# Mutating a minibinder against carbonic anhydrase

The target is a carbonic anhydrase from the Parcubacteria group.

Target sequence: MDHNCSTLVLCCMDWRLSPPQANLDEVLLKNNIVEPSGFDRVIIGGGVKSLASAEKETDIAFVIRQLDIGDTLHHVKKMVLINHSDCGAYGGSASFKSVDAEHQFHFEELNKAAKLIRTKYPNIEVQSYVAHLELKDQKWSVYLINKLG

Starting minibinder: NEYEKFYEKLKKFIKLAQEIEKFKDEDIEKKLGKDEDGYIYLFWAYVNLYYNAKDPKDEAKYKKYAKKLYELMKKKFGEEFVKEAESSYKGLNQ

Co-folded model of the target and the binder:
């Protein structure tokens, strides 16, 4: 039994992204972003925040060590970066001047993280998404918006 | 939905930003006219092109144009108007 998988996903710990609320994993599977056989998960409050706008250099190093495991031990060929709307680590949607400013800010964070990852892992494909949380009938759902790069 | 509308509008302005060979205040004002939101979107377009640039010359160009556009917006519309763009602008100065 090998430990290999093709894809590693880096995303936020937000409880709304997983059952019994939304199901980000199911959305990723249905959109063929991850494989049915399985994928690695690096789940950190703030998603890519610790790579893109880390408060401490040691936070960057810690996240990189996790990605290194996916690369060297699991031999992943793709890393999927996901930030989500209304993320508490970024102060929530209310901390932005507008919905558009929030969307653009997450695109910038994803681009910064992707650039760092592409530099470190030049043979790994990087994909980025903003996961949009929507409350309907007292239950959260999620859908993905692809980033621009 | 609101996120899809933002994404489609931003793509339009990225295309416009790529079509502009030289940044001149007068040309920007002519292209955007009275579309104040267009100034913000063009600014974000330059910011996105900067972060996604693979060629150092393009990287430097888009950073410069983003900064020039921010200053144009500040001069034309004032400090309150540019607050929506301020965090992106500060990120350019890292």
């Amino acid at each position: 039994m090998d430990h290999n998988c093709s894809t590693l996903v880096l995303c936020c710990m937000d409880w709304r992204l997983s059952p019994p609320q939304a199901n980000l994993d199911e959305v990723l599977l249905k959109n063929n972003i991850v494989e049915p056989s399985g994928f690695d998960r690096v789940i950190i409050g703030g998603g890519v925040k610790s790579l893109a706008s880390a408060e401490k250099e040691t936070d960057i190093a810690f996240v990189i060590r996790q990605l290194d495991i996916g690369d060297t031990l699991h031999h992943v060929k793709k890393m999927v970066l996901i930030n989500h709307s209304d993320c508490g680590a970024y102060g929530g949607s209310a901390s932005f001047k507008s919905v558009d400013a929030e969307h653009q800010f997450h695109f910038e964070e994803l681009n910064k993280a992707a650039k760092l990852i592409r530099t470190k892992y030049p043979n790994i494909e990087v994909q980025s998404y903003v996961a949009h949380l929507e409350l309907k009938d007292q239950k959260w759902s999620v859908y993905l918006i692809n980033k621009l790069g | 939905n609101e996120y899809e509308k933002f994404y489609e509008k931003l793509k339009k302005f990225i295309k416009l930003a790529q079509e502009i060979e030289k940044f001149k205040d007068e040309d920007i004002e002519k292209k955007l006219g009275k579309d104040e939101d267009g100034y913000i979107y063009l600014f974000w377009a330059y910011v996105n092109l900067y972060y996604n640039a693979k060629d150092p010359k393009d990287e430097a160009k888009y950073k410069k144009y983003a900064k020039k556009l921010y200053e144009l917006m500040k001069k034309k519309f004032g400090e309150e108007f540019v607050k929506e763009a301020e965090s992106s602008y500060k990120g350019l100065n890292q």

Every structure and binding outcome here comes from prediction, and none has been measured.

## Helices 4 and 5 of the binder

The first mutation is S87->L, in helix 5, where serine rests against the target's F105. Should we expect it to boost binding?

Yes, a boost is predicted. Leucine keeps the contact with F105 and also reaches the target's F96. A larger, nonpolar side chain probably covers this aromatic patch better than serine can. S87->L is carried forward in the working design.

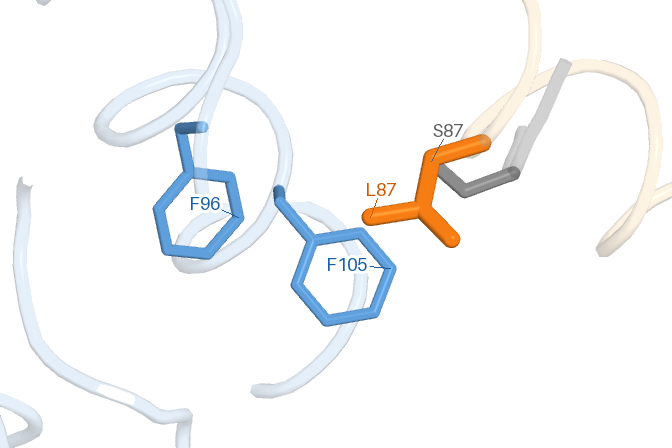
S87->L beside the target's F96 and F105, with the old side chain in gray, the new one in orange and target residues in blue. Dashes in these pictures mark polar contacts in a single prediction; the text goes by what most predictions agree on, which may be fewer bonds.

In the same helix, E84 lies against the target's K97 and hydrogen-bonds to S98. Would E84->D bind more weakly than the working design, or more strongly?

More weakly, the prediction says. Aspartate still touches K97 but loses the bond to S98, and a new salt bridge from the binder's E80 to K97 does not compensate. The charge is unchanged, so the shorter reach is the likely problem. E84 stays.

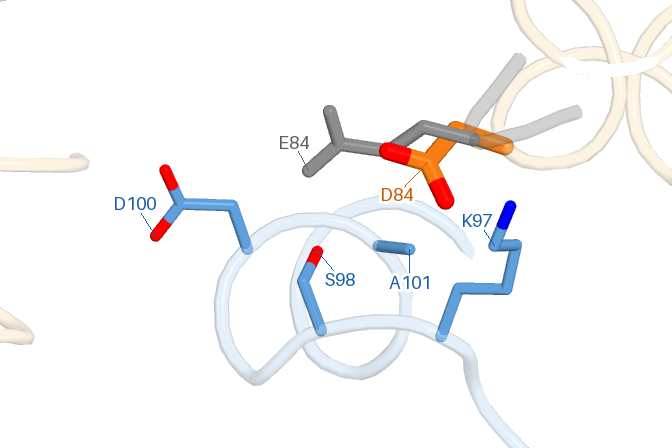
E84->D with the target's K97, S98, D100 and A101.

E59, in helix 4, forms a salt bridge with the target's K115. Does E59->Q make the binder hold more tightly or more loosely?

Far more loosely, as modelled. The binder adopts a different pose, in which Q59 only grazes the target's N146 and L148. Glutamine has nearly the shape of glutamate but no charge, which suggests that the pairing with K115 helps set the binder's position. The mutation is dropped.

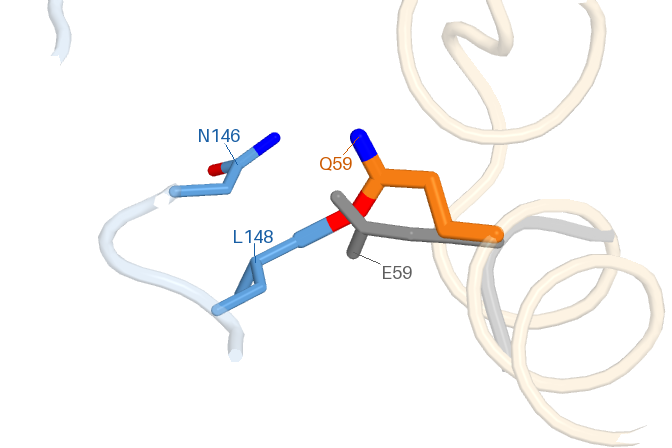
E59->Q with the target's N146 and L148, the old binder laid onto the new pose.

## Helix 3 and the target's helix

The binder's W44 lies across the target's D100, A101 and Q104. How does binding shift, if at all, with W44->F?

Predicted binding falls sharply. Phenylalanine touches the same residues, while the binder's E84 trades its packing on the target's K97 for S98 and comes close to the like-charged D100. The contacts alone do not explain so large a loss, but the smaller ring may fill the space less well. The working design keeps W44.

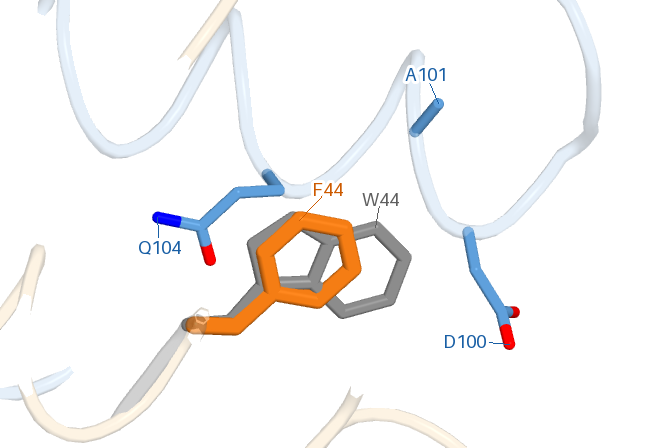
W44->F against the target's D100, A101 and Q104.

Further along helix 3, Y50 only brushes the target's K115. Should we expect Y50->E to improve binding?

No, expect a steep decline. Glutamate finds no lasting partner on the target, and the pose shifts. The binder's L10 comes away from the target's F107, and L87 from F96. The tyrosine may support the binder's own structure, a job for which a charged side chain is poorly suited. Y50 is retained.

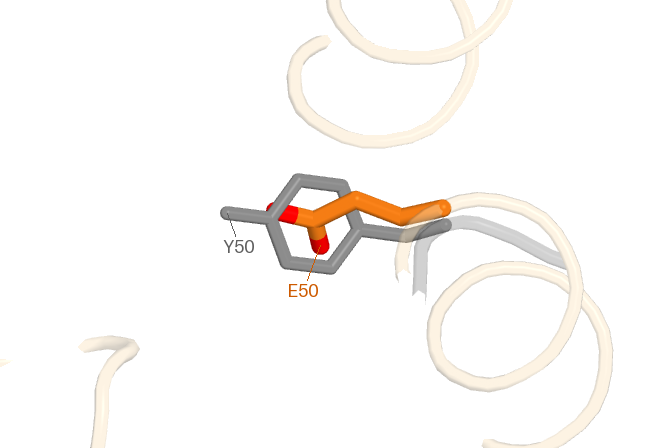
Y50->E, with no target residue close enough to be drawn.

Y41, also in helix 3, hydrogen-bonds to the target's D100. Would Y41->I bind more weakly than the working design, or more strongly?

Probably neither, as the two are predicted to be roughly equal. Isoleucine makes no stable target contact. The binder's F6 also loses touch with the target's Q104 and F107, and E84 approaches D100. The tyrosine's hydrogen bond appears dispensable, and since E84 nears D100 here without harm, that approach is a poor explanation for W44->F. With nothing gained, Y41 stays.

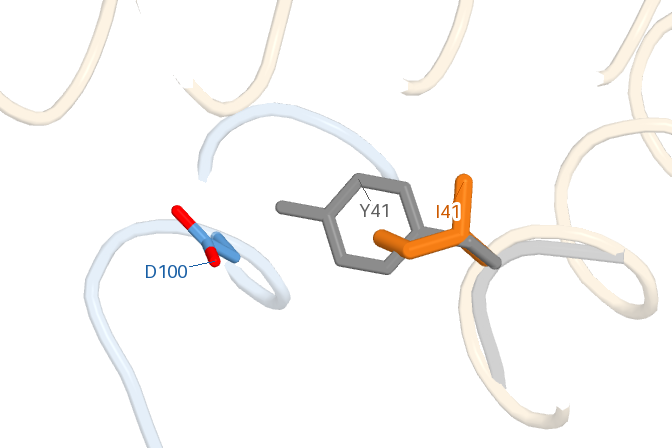
Y41->I near the target's D100.

## Helix 1 and the binder's periphery

In helix 1, F6 nestles against the target's D100, H103, Q104 and F107. Does F6->S tighten or loosen binding?

The computed binding is much looser. Serine forms a hydrogen bond to D100 but gives up the ring's packing, and the binder's L10 loses the target's F107. A small polar group probably leaves a gap that the new bond cannot pay for. The previous round suggests that some of the ring's contacts can be spared, but its bulk seems to be needed. F6 is kept.

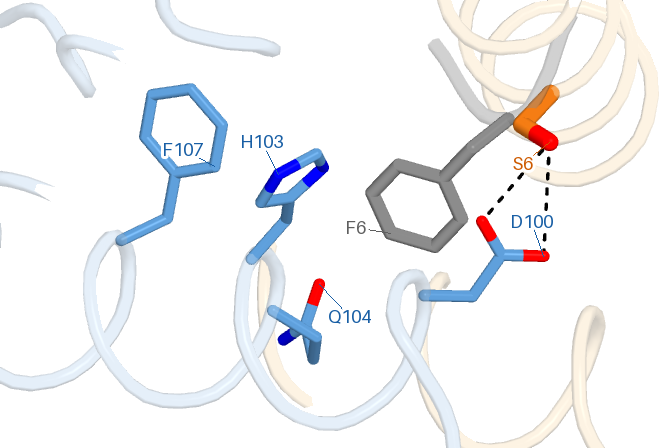
F6->S among the target's D100, H103, Q104 and F107.

One turn along, the binder's L10 touches the target's F107 and L148. How does binding shift, if at all, with L10->A?

It is predicted to stay about level. Alanine keeps L148 and loses F107, while the binder's Y41 gains packing against the target's D100. The contact between L10 and F107 therefore seems to matter little, and its disappearance in other rounds is unlikely to explain their outcomes by itself. The working design is unchanged.

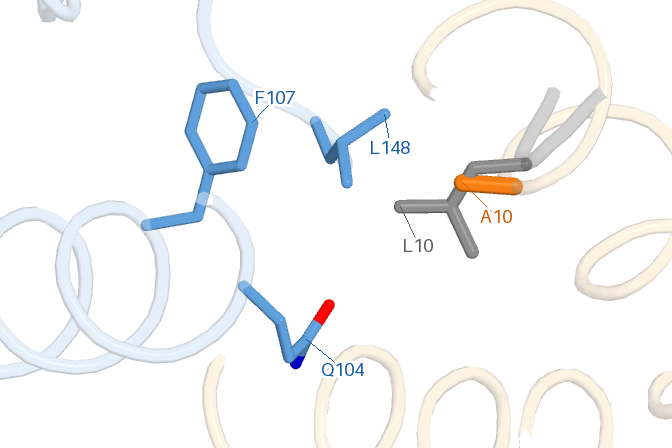
L10->A with the target's Q104, F107 and L148.

E4 sits in helix 1 without any sustained contact with the target. Should we expect E4->D to boost binding?

No, expect essentially no change. Aspartate does not engage the target either. The shortening that was costly at position 84 is tolerated here, presumably because there is no bond to the target to lose. E4 remains.

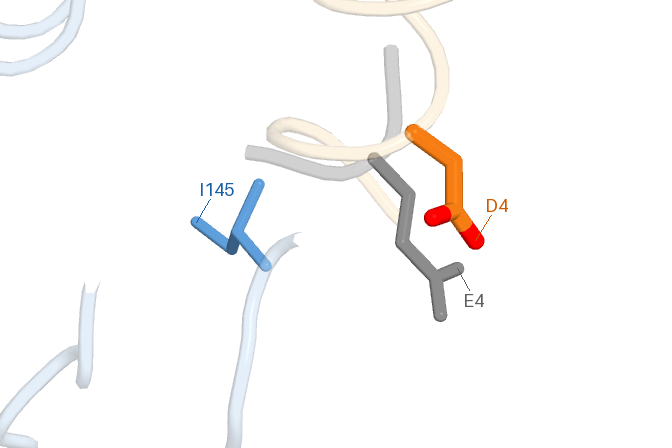
E4->D near the target's I145.

K64, in helix 4, likewise has no regular partner on the target. Would reversing its charge with K64->E weaken binding or strengthen it?

Most likely neither, for the modelled binding is about the same. E64 also stays clear of the target, and its charge is probably too far from the interface to matter. The mutation is not adopted.

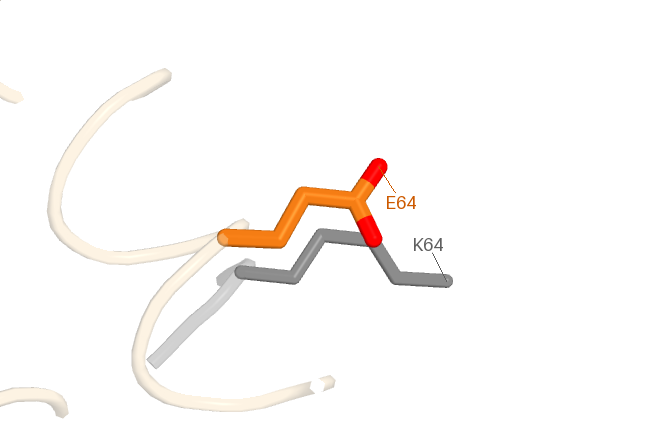
K64->E, with no target residue near enough to be shown.

Back in helix 1, Y3 packs against the target's V99, H103, H132 and I145 and hydrogen-bonds to H132. Does Y3->K bind more tightly or more loosely than the working design?

More loosely, according to the prediction. Lysine lies along the target's Y143 and I145, leaving V99 and both histidines, and the binder's L10 parts from the target's F107. A flat ring probably fits this junction of helix and strands better than a flexible, charged chain. Y3 stays.

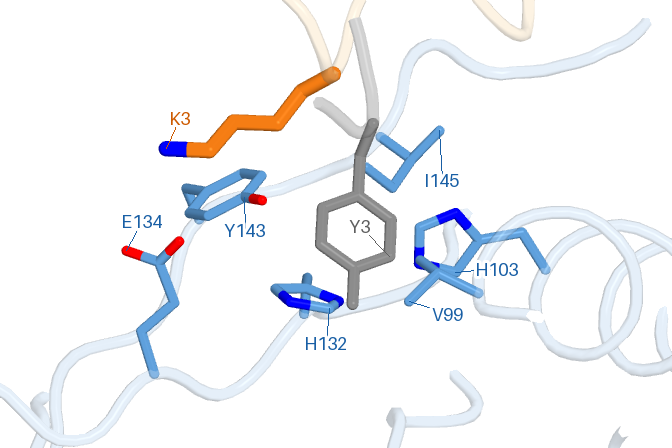
Y3->K with the target's V99, H103, H132, E134, Y143 and I145.

## Around the target's Q104, E108 and N111

S88, in the binder's helix 5, hydrogen-bonds to the target's E108. How does binding shift, if at all, with S88->T?

It shifts far downward in the prediction. Threonine keeps the bond and adds packing against E108, but the binder's E84 loses its bond to the target's S98, and L87 loses F96. The extra methyl group may nudge helix 5 out of place, so that a local gain costs the neighbors their contacts. Serine is kept.

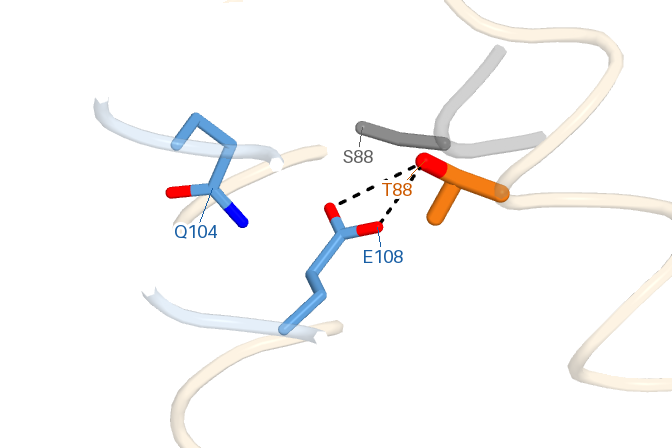
S88->T beside the target's Q104 and E108.

N52, in helix 3, lightly touches the target's N111, K147, L148 and G149. Should we expect N52->R to strengthen binding?

No, a large decline is predicted. Arginine packs against N111, and the binder's L10 again loses the target's F107. The contacts give no clear cause, although a long, positive side chain may be hard to accommodate so near the target's K147. The working design retains N52.

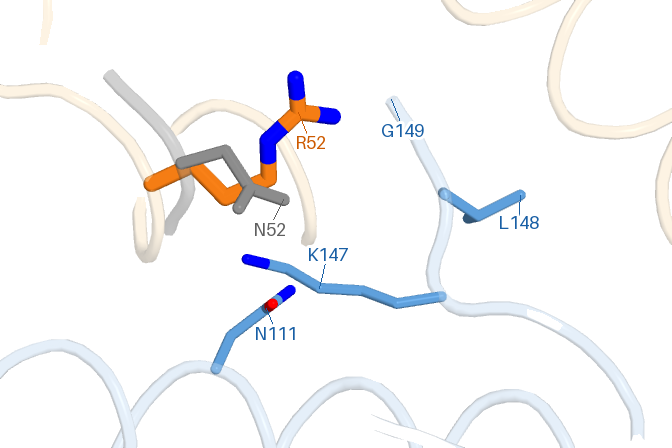
N52->R with the target's N111, K147, L148 and G149.

A turn earlier in that helix, N48 hydrogen-bonds to the target's Q104. Would N48->S bind more weakly or more strongly?

More weakly, as computed. Serine also bonds to Q104, so the contacts do not account for the difference. Asparagine's longer amide may offer better geometry or fill the space more completely. N48 stays.

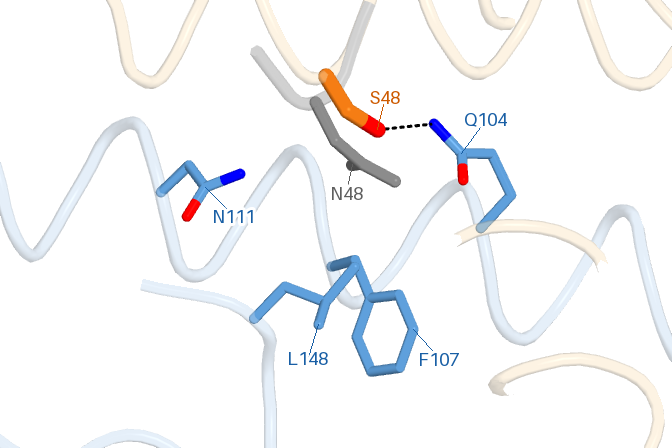
N48->S with the target's Q104, F107, N111 and L148.

## From helix 3 to the adjoining loop

The mutation W44->H replaces the binder's tryptophan that covers the target's D100, A101 and Q104. Does the binder now hold more tightly or more loosely?

Far more loosely, by prediction. The binder cannot be placed reliably on the target, so no new contacts can be described. Histidine and phenylalanine differ in polarity, but both are smaller than tryptophan and both fare badly, which points to a need for the broad double ring. W44 remains.

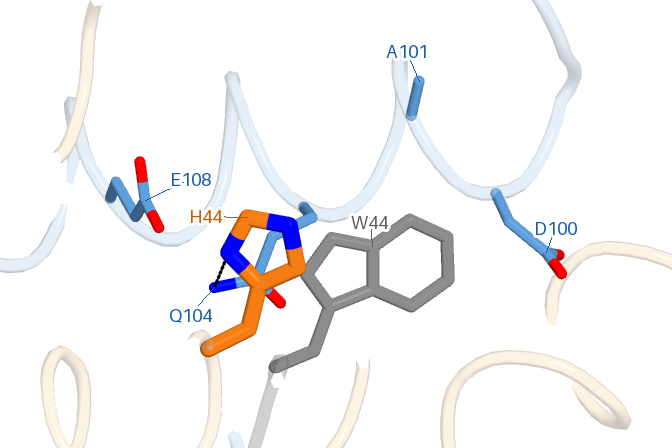
W44->H with the target's D100, A101, Q104 and E108.

A53, in the loop after helix 3, makes only glancing contact with the target's K115. How does binding shift, if at all, with A53->N?

The expected shift is downward. Asparagine makes no persistent target contact, and losing so faint a touch hardly explains the result. The larger, polar side chain might alter the loop that leads toward the binder's E59. Alanine is retained.

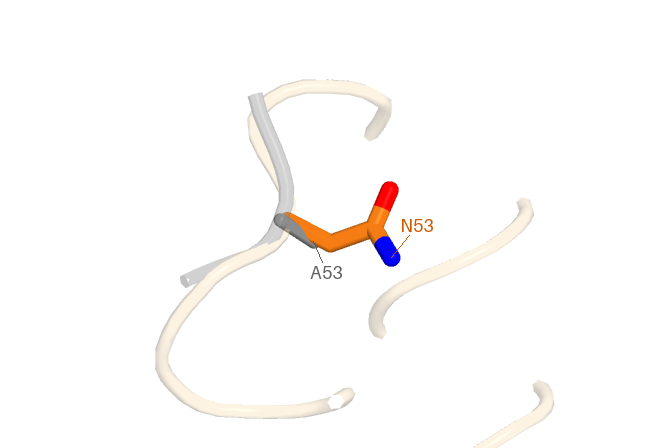
A53->N, with no target residue within drawing range.

D37, early in helix 3, has no steady partner on the target. Should we expect D37->K to boost binding?

Yes, the prediction is a boost. Lysine just reaches the target's D100. The binder's E84 gains packing against the target's S98, while Y3 loses its hydrogen bond to H132. No salt bridge appears at K37, so the benefit may come from replacing a negative charge with a positive one in the vicinity of D100. D37->K joins the working design.

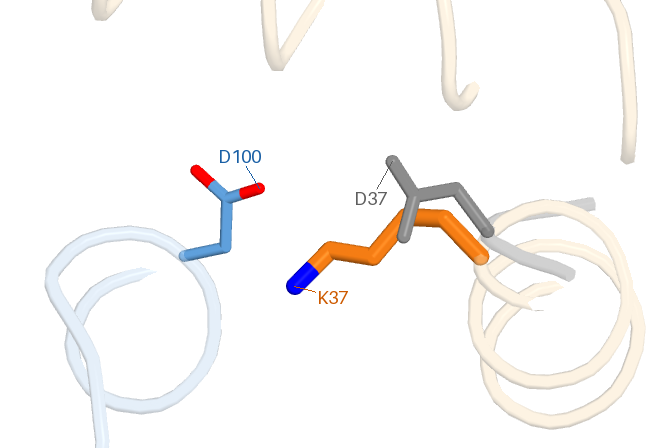
D37->K near the target's D100.

## What the target wants from a binder

The best design combines S87->L and D37->K. It is predicted to bind far better than the starting design, and its interface is modelled with confidence.

Final sequence: NEYEKFYEKLKKFIKLAQEIEKFKDEDIEKKLGKDEKGYIYLFWAYVNLYYNAKDPKDEAKYKKYAKKLYELMKKKFGEEFVKEAELSYKGLNQ

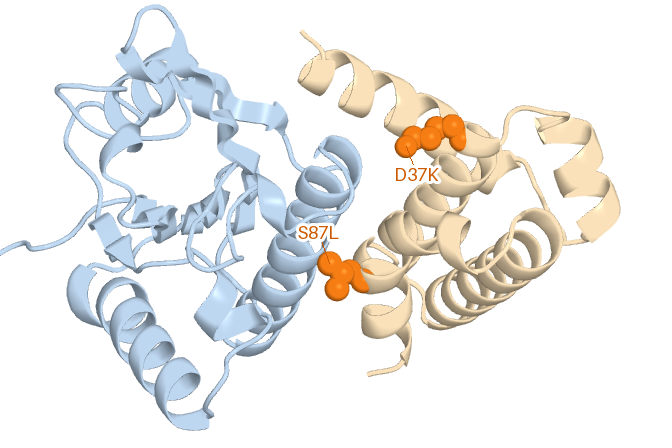
The final complex, with the target in pale blue, the binder in pale orange and the side chains that differ from the start as orange spheres.

The predictions favor large aromatic side chains along the target's helix: tryptophan at binder position 44 over D100, A101 and Q104, phenylalanine at 6 beside D100 and H103, and tyrosine at 3 between the helix and the strands. At 87 they prefer leucine to serine, covering the target's F96 and F105. The binder's Y7, K11 and I14 meet the target's L148, and V47 and Y51 meet E108, but these positions are untested.

Polar contacts appear to need the right length and charge. The predictions favor the binder's E59 opposite the target's K115, E84 reaching S98, N48 at Q104 and the small S88 at E108, with lysine rather than aspartate at 37, near D100. The single mutations tried at binder positions 4, 10, 41 and 64 make little predicted difference.

The changes to avoid, on these predictions, are shrinking or replacing the rings at 3, 6 and 44, neutralizing E59, shortening E84 or N48, and adding bulk at S88. Y50, N52 and A53 also deserve care, since mutating them lowers predicted binding even though they hardly touch the target.